# Editing a nanobody against a DUF2007 protein

The target was a DUF2007 domain-containing protein from Bacteroidota, and the sequence used may represent one domain of it. Its site was a largely helical surface, with nonpolar and charged side chains, together with nearby strand and loop residues.

Target sequence: MSETTRIYTGPTLIAKGLVARLNEIGISPIERNDHDSSLKAGFTMSIANQTMIFIRKDEMEKAKSTIDEFLVEIGE

Starting nanobody (VHH): QLQLVESGGGLVQAGGSMRLSCAASGSIRHKAMGWHRQAPGKQRELVAAIFDDDTYYDDSVKGRFTISRDNTKNTVYLQMNSLKVEDTAVYYCARLTGSLNEVLYWGQGTQVTVSS

Structure prediction before any mutation:
């Protein structure tokens, strides 16, 4: 139960799109916004603010195709 | 590739409103889109971005500008309210990379001039 894996790290604007897609298939991912820790470097991080997305390992089989399709879409 | 055509620019008095449109030649669904502007003598800067239902705004325009999209018309909009002379610029529609650090395609730009 406690085992999670990071499936995405990137701009918060984009990460929210992945969260929405996972929610549509019944997965509530864990979001960790680390812009607070990086703001001490003086960068605004306005559009480049970073968010990490985690899901439980037992959710991966259900989520795999959704994650893969998302990464293709944003990877150009 | 994706062609982007802006419209709606022109002359407006300070305090006024204007709506820009960006028609894309293909689907904008699941793509990061944005508006940049370039004032005379300045570098082009990102003003607003949209991905799905989520938006980003530069601090200089928060509360005054609203980005939106209509996927059925493949069109992105920028509603600009409470315009200031400092908003005078050429506004460009852009298709952004998923990292949001680079622009894949630029529109031709539309001039917005805010008079005092």

All structures and binding outcomes here were computed rather than measured, so each should be read as a prediction. Numbering is sequential along each chain and follows no antibody scheme.

The starting binder used all three complementarity-determining regions (CDRs), including a salt bridge from its Asp52 to target Arg21. Each candidate was compared with the parent sequence, meaning the best design up to that point.

## Candidate 1: L100S

L100S rendered the binder less potent in predicted binding. Binder Leu100, in CDR3, had rested against target Pro11, Leu13 and Ile14. The variant could not be placed reliably, but small, polar serine was probably a poor cover for this nonpolar patch. Leucine was retained.

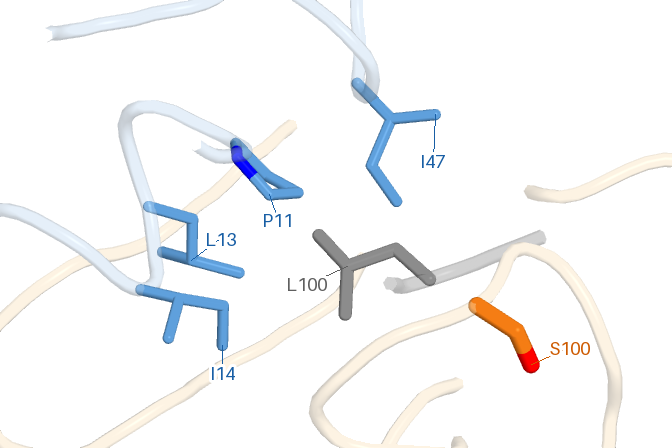
L100S laid onto the parent's pose, with the old side chain gray, the new one orange, and target Pro11, Leu13, Ile14 and Ile47 blue. These views use one predicted model apiece and draw its polar contacts as dashes; the discussion ignores those that don't recur across predictions.

## Candidate 2: F51M

With F51M in the binder, the complex was predicted to be much less stable. Phe51, in CDR2, had nestled among target Leu13, Ile14, Gly17, Phe70 and Ile74. Methionine gave no dependable structure and was rejected. Since it too is nonpolar, the flat, rigid shape of the ring probably mattered.

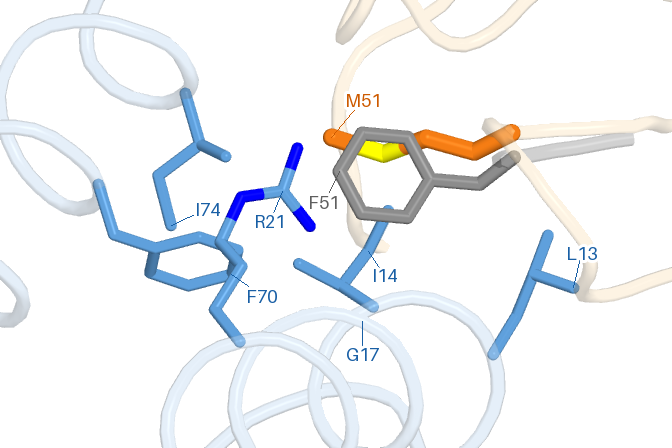
F51M overlaid on the parent's pose, among target Leu13, Ile14, Gly17, Phe70 and Ile74.

## Candidate 3: A49M

For the binder carrying A49M, modeled association was disfavored relative to the parent sequence. Ala49, in CDR2, had only grazed target Leu13. Light contact need not imply spare room, and methionine may have crowded its neighbors, although its placement was uncertain. Alanine stayed.

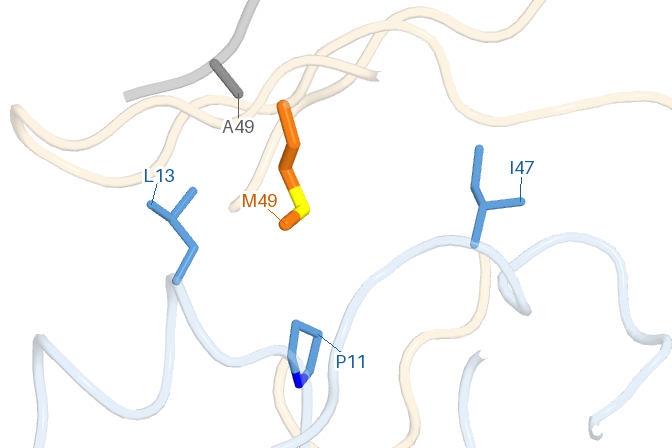
A49M near target Pro11, Leu13 and Ile47.

## Candidate 4: A49E

The A49E variant's engagement with the target was predicted to fade sharply. No trustworthy pose emerged, and the edit was dropped. Where alanine had brushed target Leu13, glutamate presumably added both bulk and a charge that is costly to remove from water.

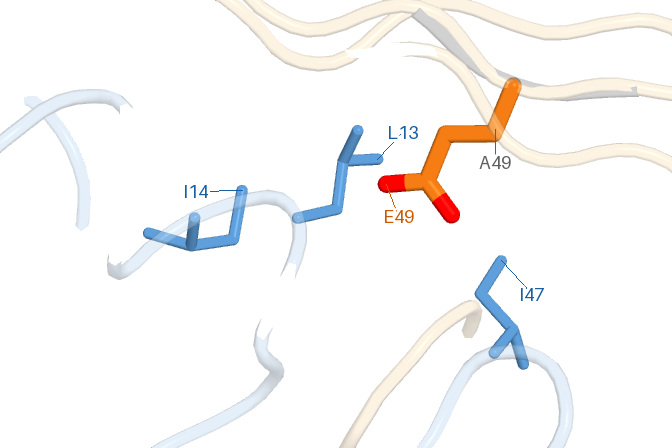
A49E superimposed on the parent's pose, beside target Leu13, Ile14 and Ile47.

## Candidate 5: F51E

Applied to the parent sequence, F51E strongly disfavored computed binding. The new contacts could not be established, but a carboxylate would be ill suited to the target leucine, isoleucines and phenylalanine that had surrounded the ring. Binder Phe51 was kept.

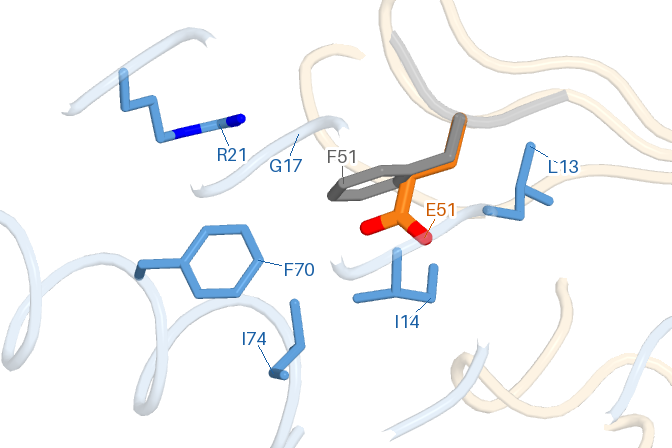
F51E laid onto the parent's pose, with target Leu13, Ile14, Arg21, Phe70 and Ile74.

## Candidate 6: A49F

A49F left the binder's predicted hold much looser. Alanine's faint contact with target Leu13 gave way to an uncertain pose, and the edit was discarded. Flexible, charged and aromatic replacements had all fared worse, suggesting size as their shared problem.

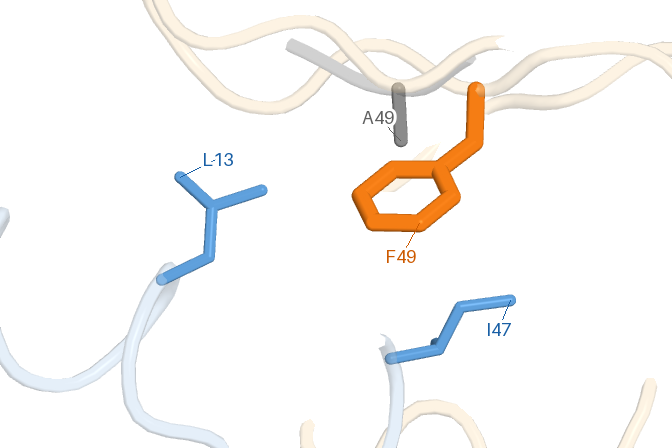
A49F beside target Leu13 and Ile47.

## Candidate 7: Y56W

Y56W made the nanobody a more potent binder in the prediction. Tyr56, in CDR2, had packed against target Ile47, whereas tryptophan only skimmed target Leu13. An indole offers a broader nonpolar face, but these contacts did not explain the gain. Y56W entered the parent sequence.

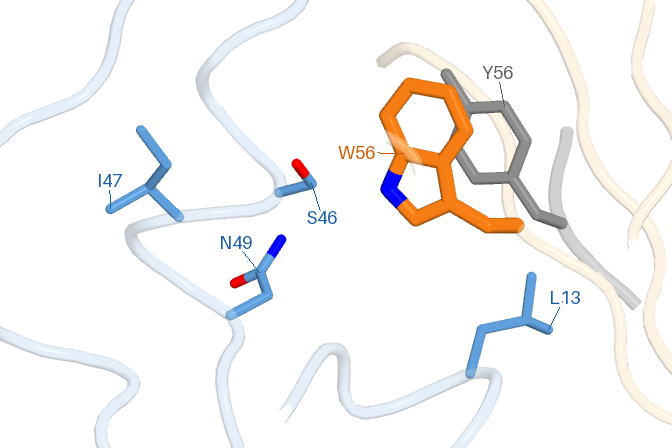
Y56W with target Leu13, Ser46, Ile47 and Asn49.

## Candidate 8: H30L

Once the binder acquired H30L, the modeled complex was less stable. His30, in CDR1, had hydrogen-bonded to target Arg21 while leaning on target Glu73. Leucine preserved the packing, but its side chain cannot form hydrogen bonds, which probably accounted for the loss. Histidine was retained.

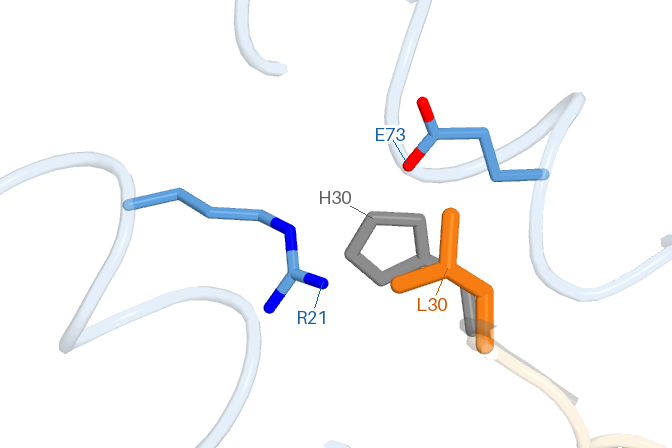
H30L with target Arg21 and Glu73.

## Candidate 9: G98S

With G98S, predicted association was favored over that of the parent sequence. In the parent's model, Gly98 of CDR3 had made only glancing contact with target Tyr8, Pro11, Ile14 and Ile74. Serine packed against Ile74 and hydrogen-bonded to its backbone, while its own backbone bonded to target Glu76.

Elsewhere, binder Lys31 gained a hydrogen bond to the backbone of target Glu73, binder Trp56 gained one to target Ser46, and binder Arg95 formed a salt bridge with target Glu76. Serine is less flexible than glycine and may have steadied the loop. G98S was carried forward alongside Y56W.

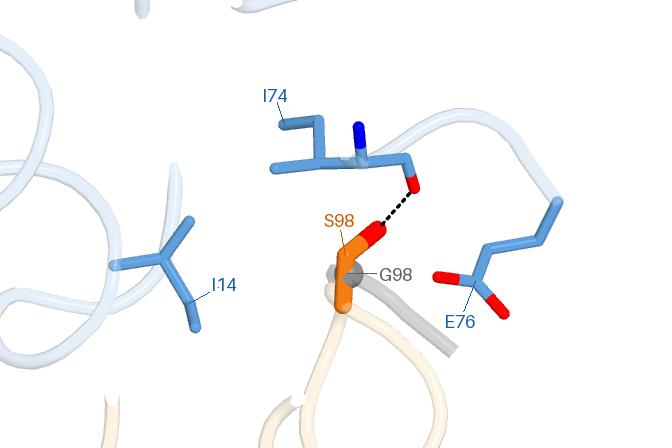
G98S near target Ile14, Ile74 and Glu76.

## Candidate 10: S98W

Engagement by the S98W variant was expected to weaken greatly. Binder Ser98 had sat close against target Ile74 and Glu76, where an indole probably could not fit. No reliable arrangement was obtained, and serine stayed.

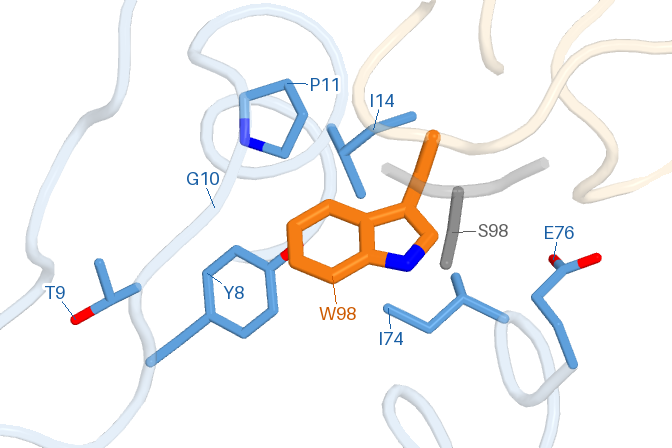
S98W overlaid on the parent's pose, near target Tyr8, Pro11, Ile14, Ile74 and Glu76.

## Candidate 11: D54F

Introduced into the parent sequence, D54F favored predicted binding. Asp54, in CDR2, had lain against target Lys16 without forming a salt bridge. Phenylalanine kept that contact and reached target Gly17 and Ala20. These small residues leave a helix face open, and with the hydrocarbon stem of lysine they plausibly made a shelf for the ring. D54F joined the parent sequence.

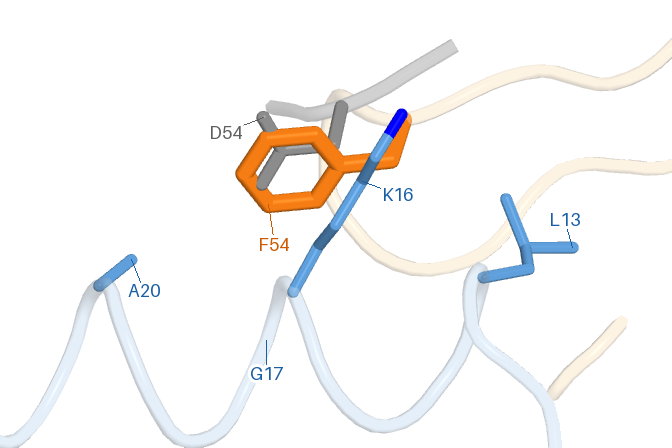
D54F with target Leu13, Lys16, Gly17 and Ala20.

## Candidate 12: K31H

K31H left the computed hold on the target about as it was. Lys31, in CDR1, had hydrogen-bonded to the backbone of target Glu73, while histidine merely brushed target Glu73 and Glu76. The bond seemed to contribute little, perhaps because water competed for it. The edit was not adopted.

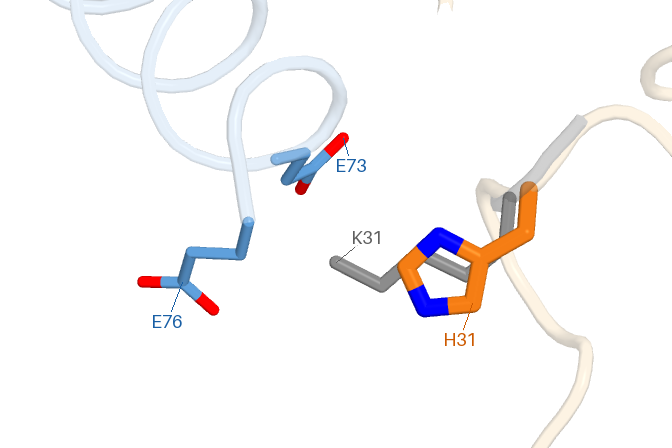
K31H beside target Glu73 and Glu76.

## Candidate 13: L100V

L100V rendered the binder neither more nor less potent in the prediction. In this parent, Leu100 had contacted target Pro11, Leu13, Ile14 and Ile47, and valine kept all but Leu13. A shorter nonpolar side chain apparently covered enough of the patch. Leucine remained in place.

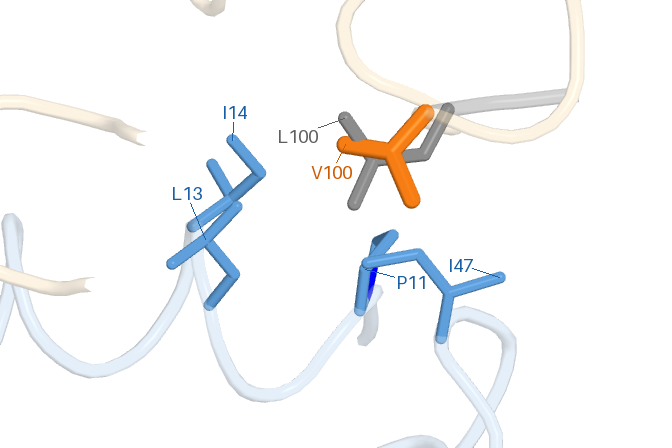
L100V among target Pro11, Leu13, Ile14 and Ile47.

## Candidate 14: S98M

With S98M, the complex was predicted to be about as stable as before. Methionine gave up serine's hydrogen bond to target Ile74 but packed against both that residue and target Ile14. Binder Lys31 also lost its bond to target Glu73. Added nonpolar contact may have balanced these losses, and the parent sequence kept serine.

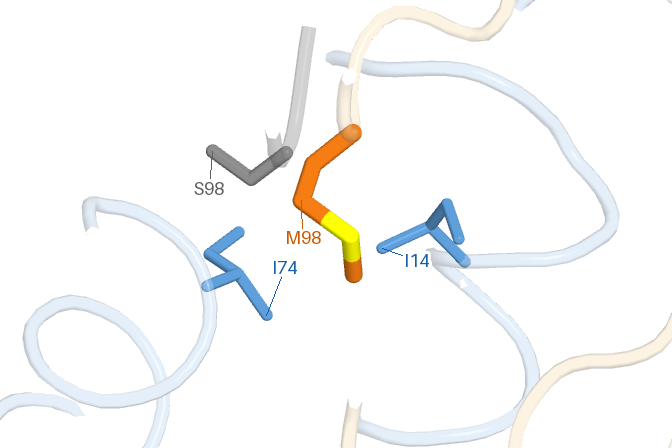
S98M with target Ile14 and Ile74.

## Candidate 15: S98L

For the binder carrying S98L, computed association was strongly disfavored. Leucine still lay against target Ile74, but had neither serine's hydrogen bond nor methionine's reach to target Ile14. Its branched shape may also have been harder to accommodate, although the contacts alone did not explain so large a drop. The edit was rejected.

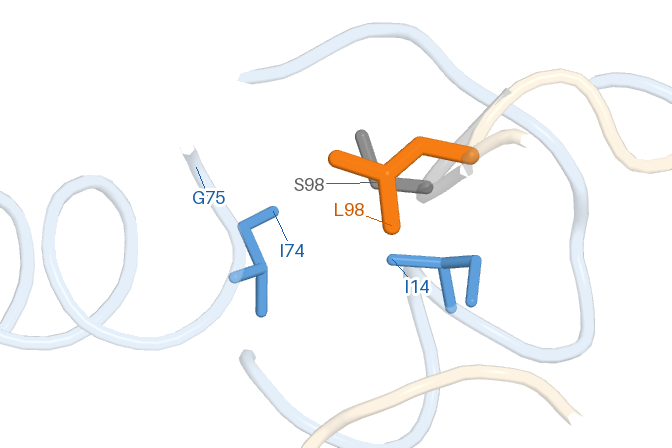
S98L near target Ile14, Ile74 and Gly75.

## Candidate 16: S99L

The S99L variant's predicted engagement remained about steady. At this CDR3 position, both serine and leucine scarcely reached target Pro11, so the extra hydrocarbon probably found little to cover. The parent sequence was unchanged.

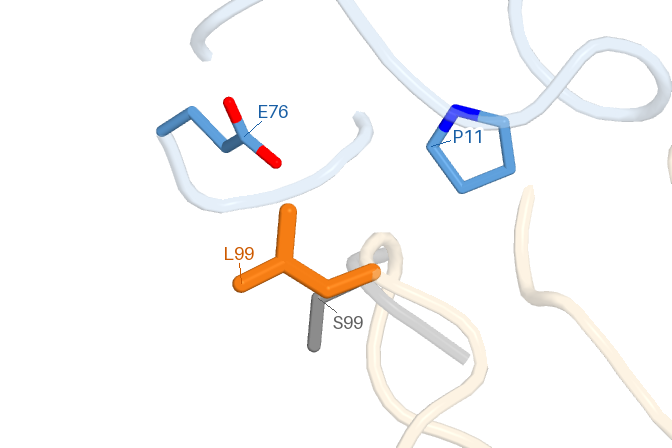
S99L with target Pro11 and Glu76.

## Candidate 17: F51W

Applied to the parent sequence, F51W greatly disfavored modeled binding. Tryptophan met the same target residues as phenylalanine, while binder Lys31 lost its hydrogen bond to target Glu73. That bond had seemed dispensable with K31H and S98M, so the contacts left the result unexplained. The larger ring may have strained a close fit, and Phe51 was kept.

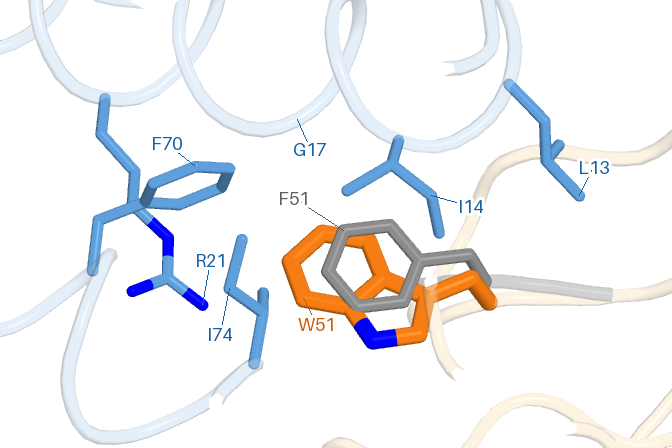
F51W among target Leu13, Ile14, Gly17, Phe70 and Ile74.

## Candidate 18: L100N

L100N left the predicted hold far looser than that of the parent sequence. Leucine's packing against target Pro11, Leu13, Ile14 and Ile47 dwindled to marginal contact with target Pro11 and Gln50. Asparagine is close to leucine in size, so this result, read with those for serine and valine, pointed to polarity as the cause. The edit was discarded.

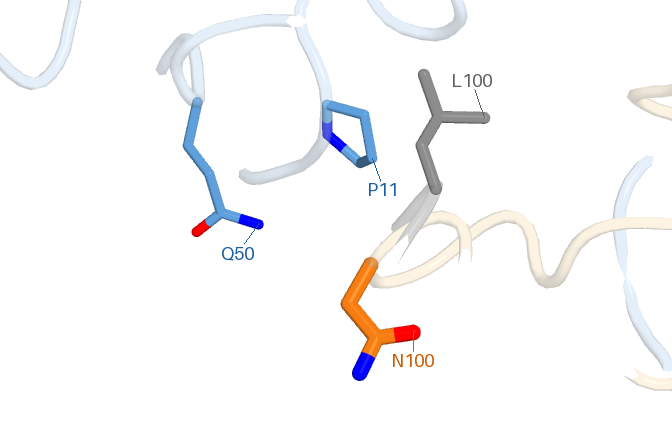
L100N with the parent binder laid onto the new pose, near target Pro11 and Gln50.

## What the target wants from a binder

The best design overall combined D54F, Y56W and G98S. Its predicted binding was far better than that of the starting nanobody, and its interface was modeled with confidence.

Final sequence: QLQLVESGGGLVQAGGSMRLSCAASGSIRHKAMGWHRQAPGKQRELVAAIFDDFTWYDDSVKGRFTISRDNTKNTVYLQMNSLKVEDTAVYYCARLTSSLNEVLYWGQGTQVTVSS

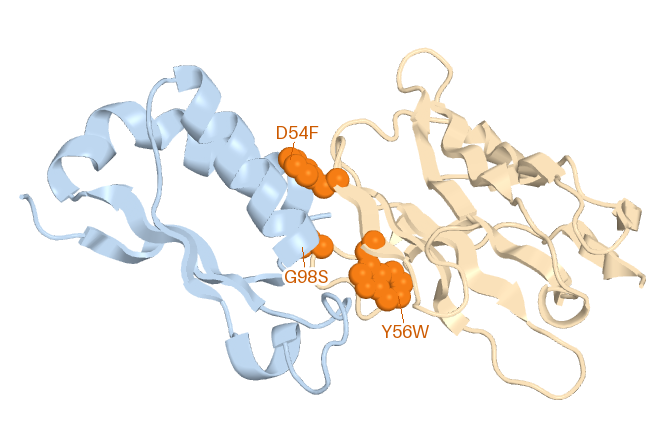
The whole final complex, with the target pale blue, the binder pale orange, and the side chains changed by D54F, Y56W and G98S as orange spheres.

The predictions favored a closely fitted nonpolar center. Binder position 51 preferred phenylalanine, set among target Leu13, Ile14, Gly17, Phe70 and Ile74, to every replacement tried. Position 100 suited leucine or valine, over target Pro11, Ile14 and Ile47. Aromatic rings extended this surface: binder Phe54 covered target Lys16, Gly17 and Ala20, while binder Trp56, in the final model, lay against target Ser46 and Ile47 and hydrogen-bonded to the backbone of target Met45.

Around that center, the predictions favored a hydrogen-bonding histidine at binder position 30, facing target Arg21, and serine at position 98 against target Ile74, with flexible methionine about equal to serine. The salt bridge from binder Asp52 to target Arg21 was never tested by an edit. Neither were the hydrogen bonds from framework Asp59 and Lys62 to target Thr44, or the packing of binder Leu46 and Leu104 against target Ile47 and Glu76, respectively. Binder positions 31 and 99 each tolerated the one substitution tried.

The predictions argued against enlarging binder Ala49, replacing Phe51, removing the hydrogen bond at position 30, placing leucine or tryptophan at position 98, or making position 100 polar.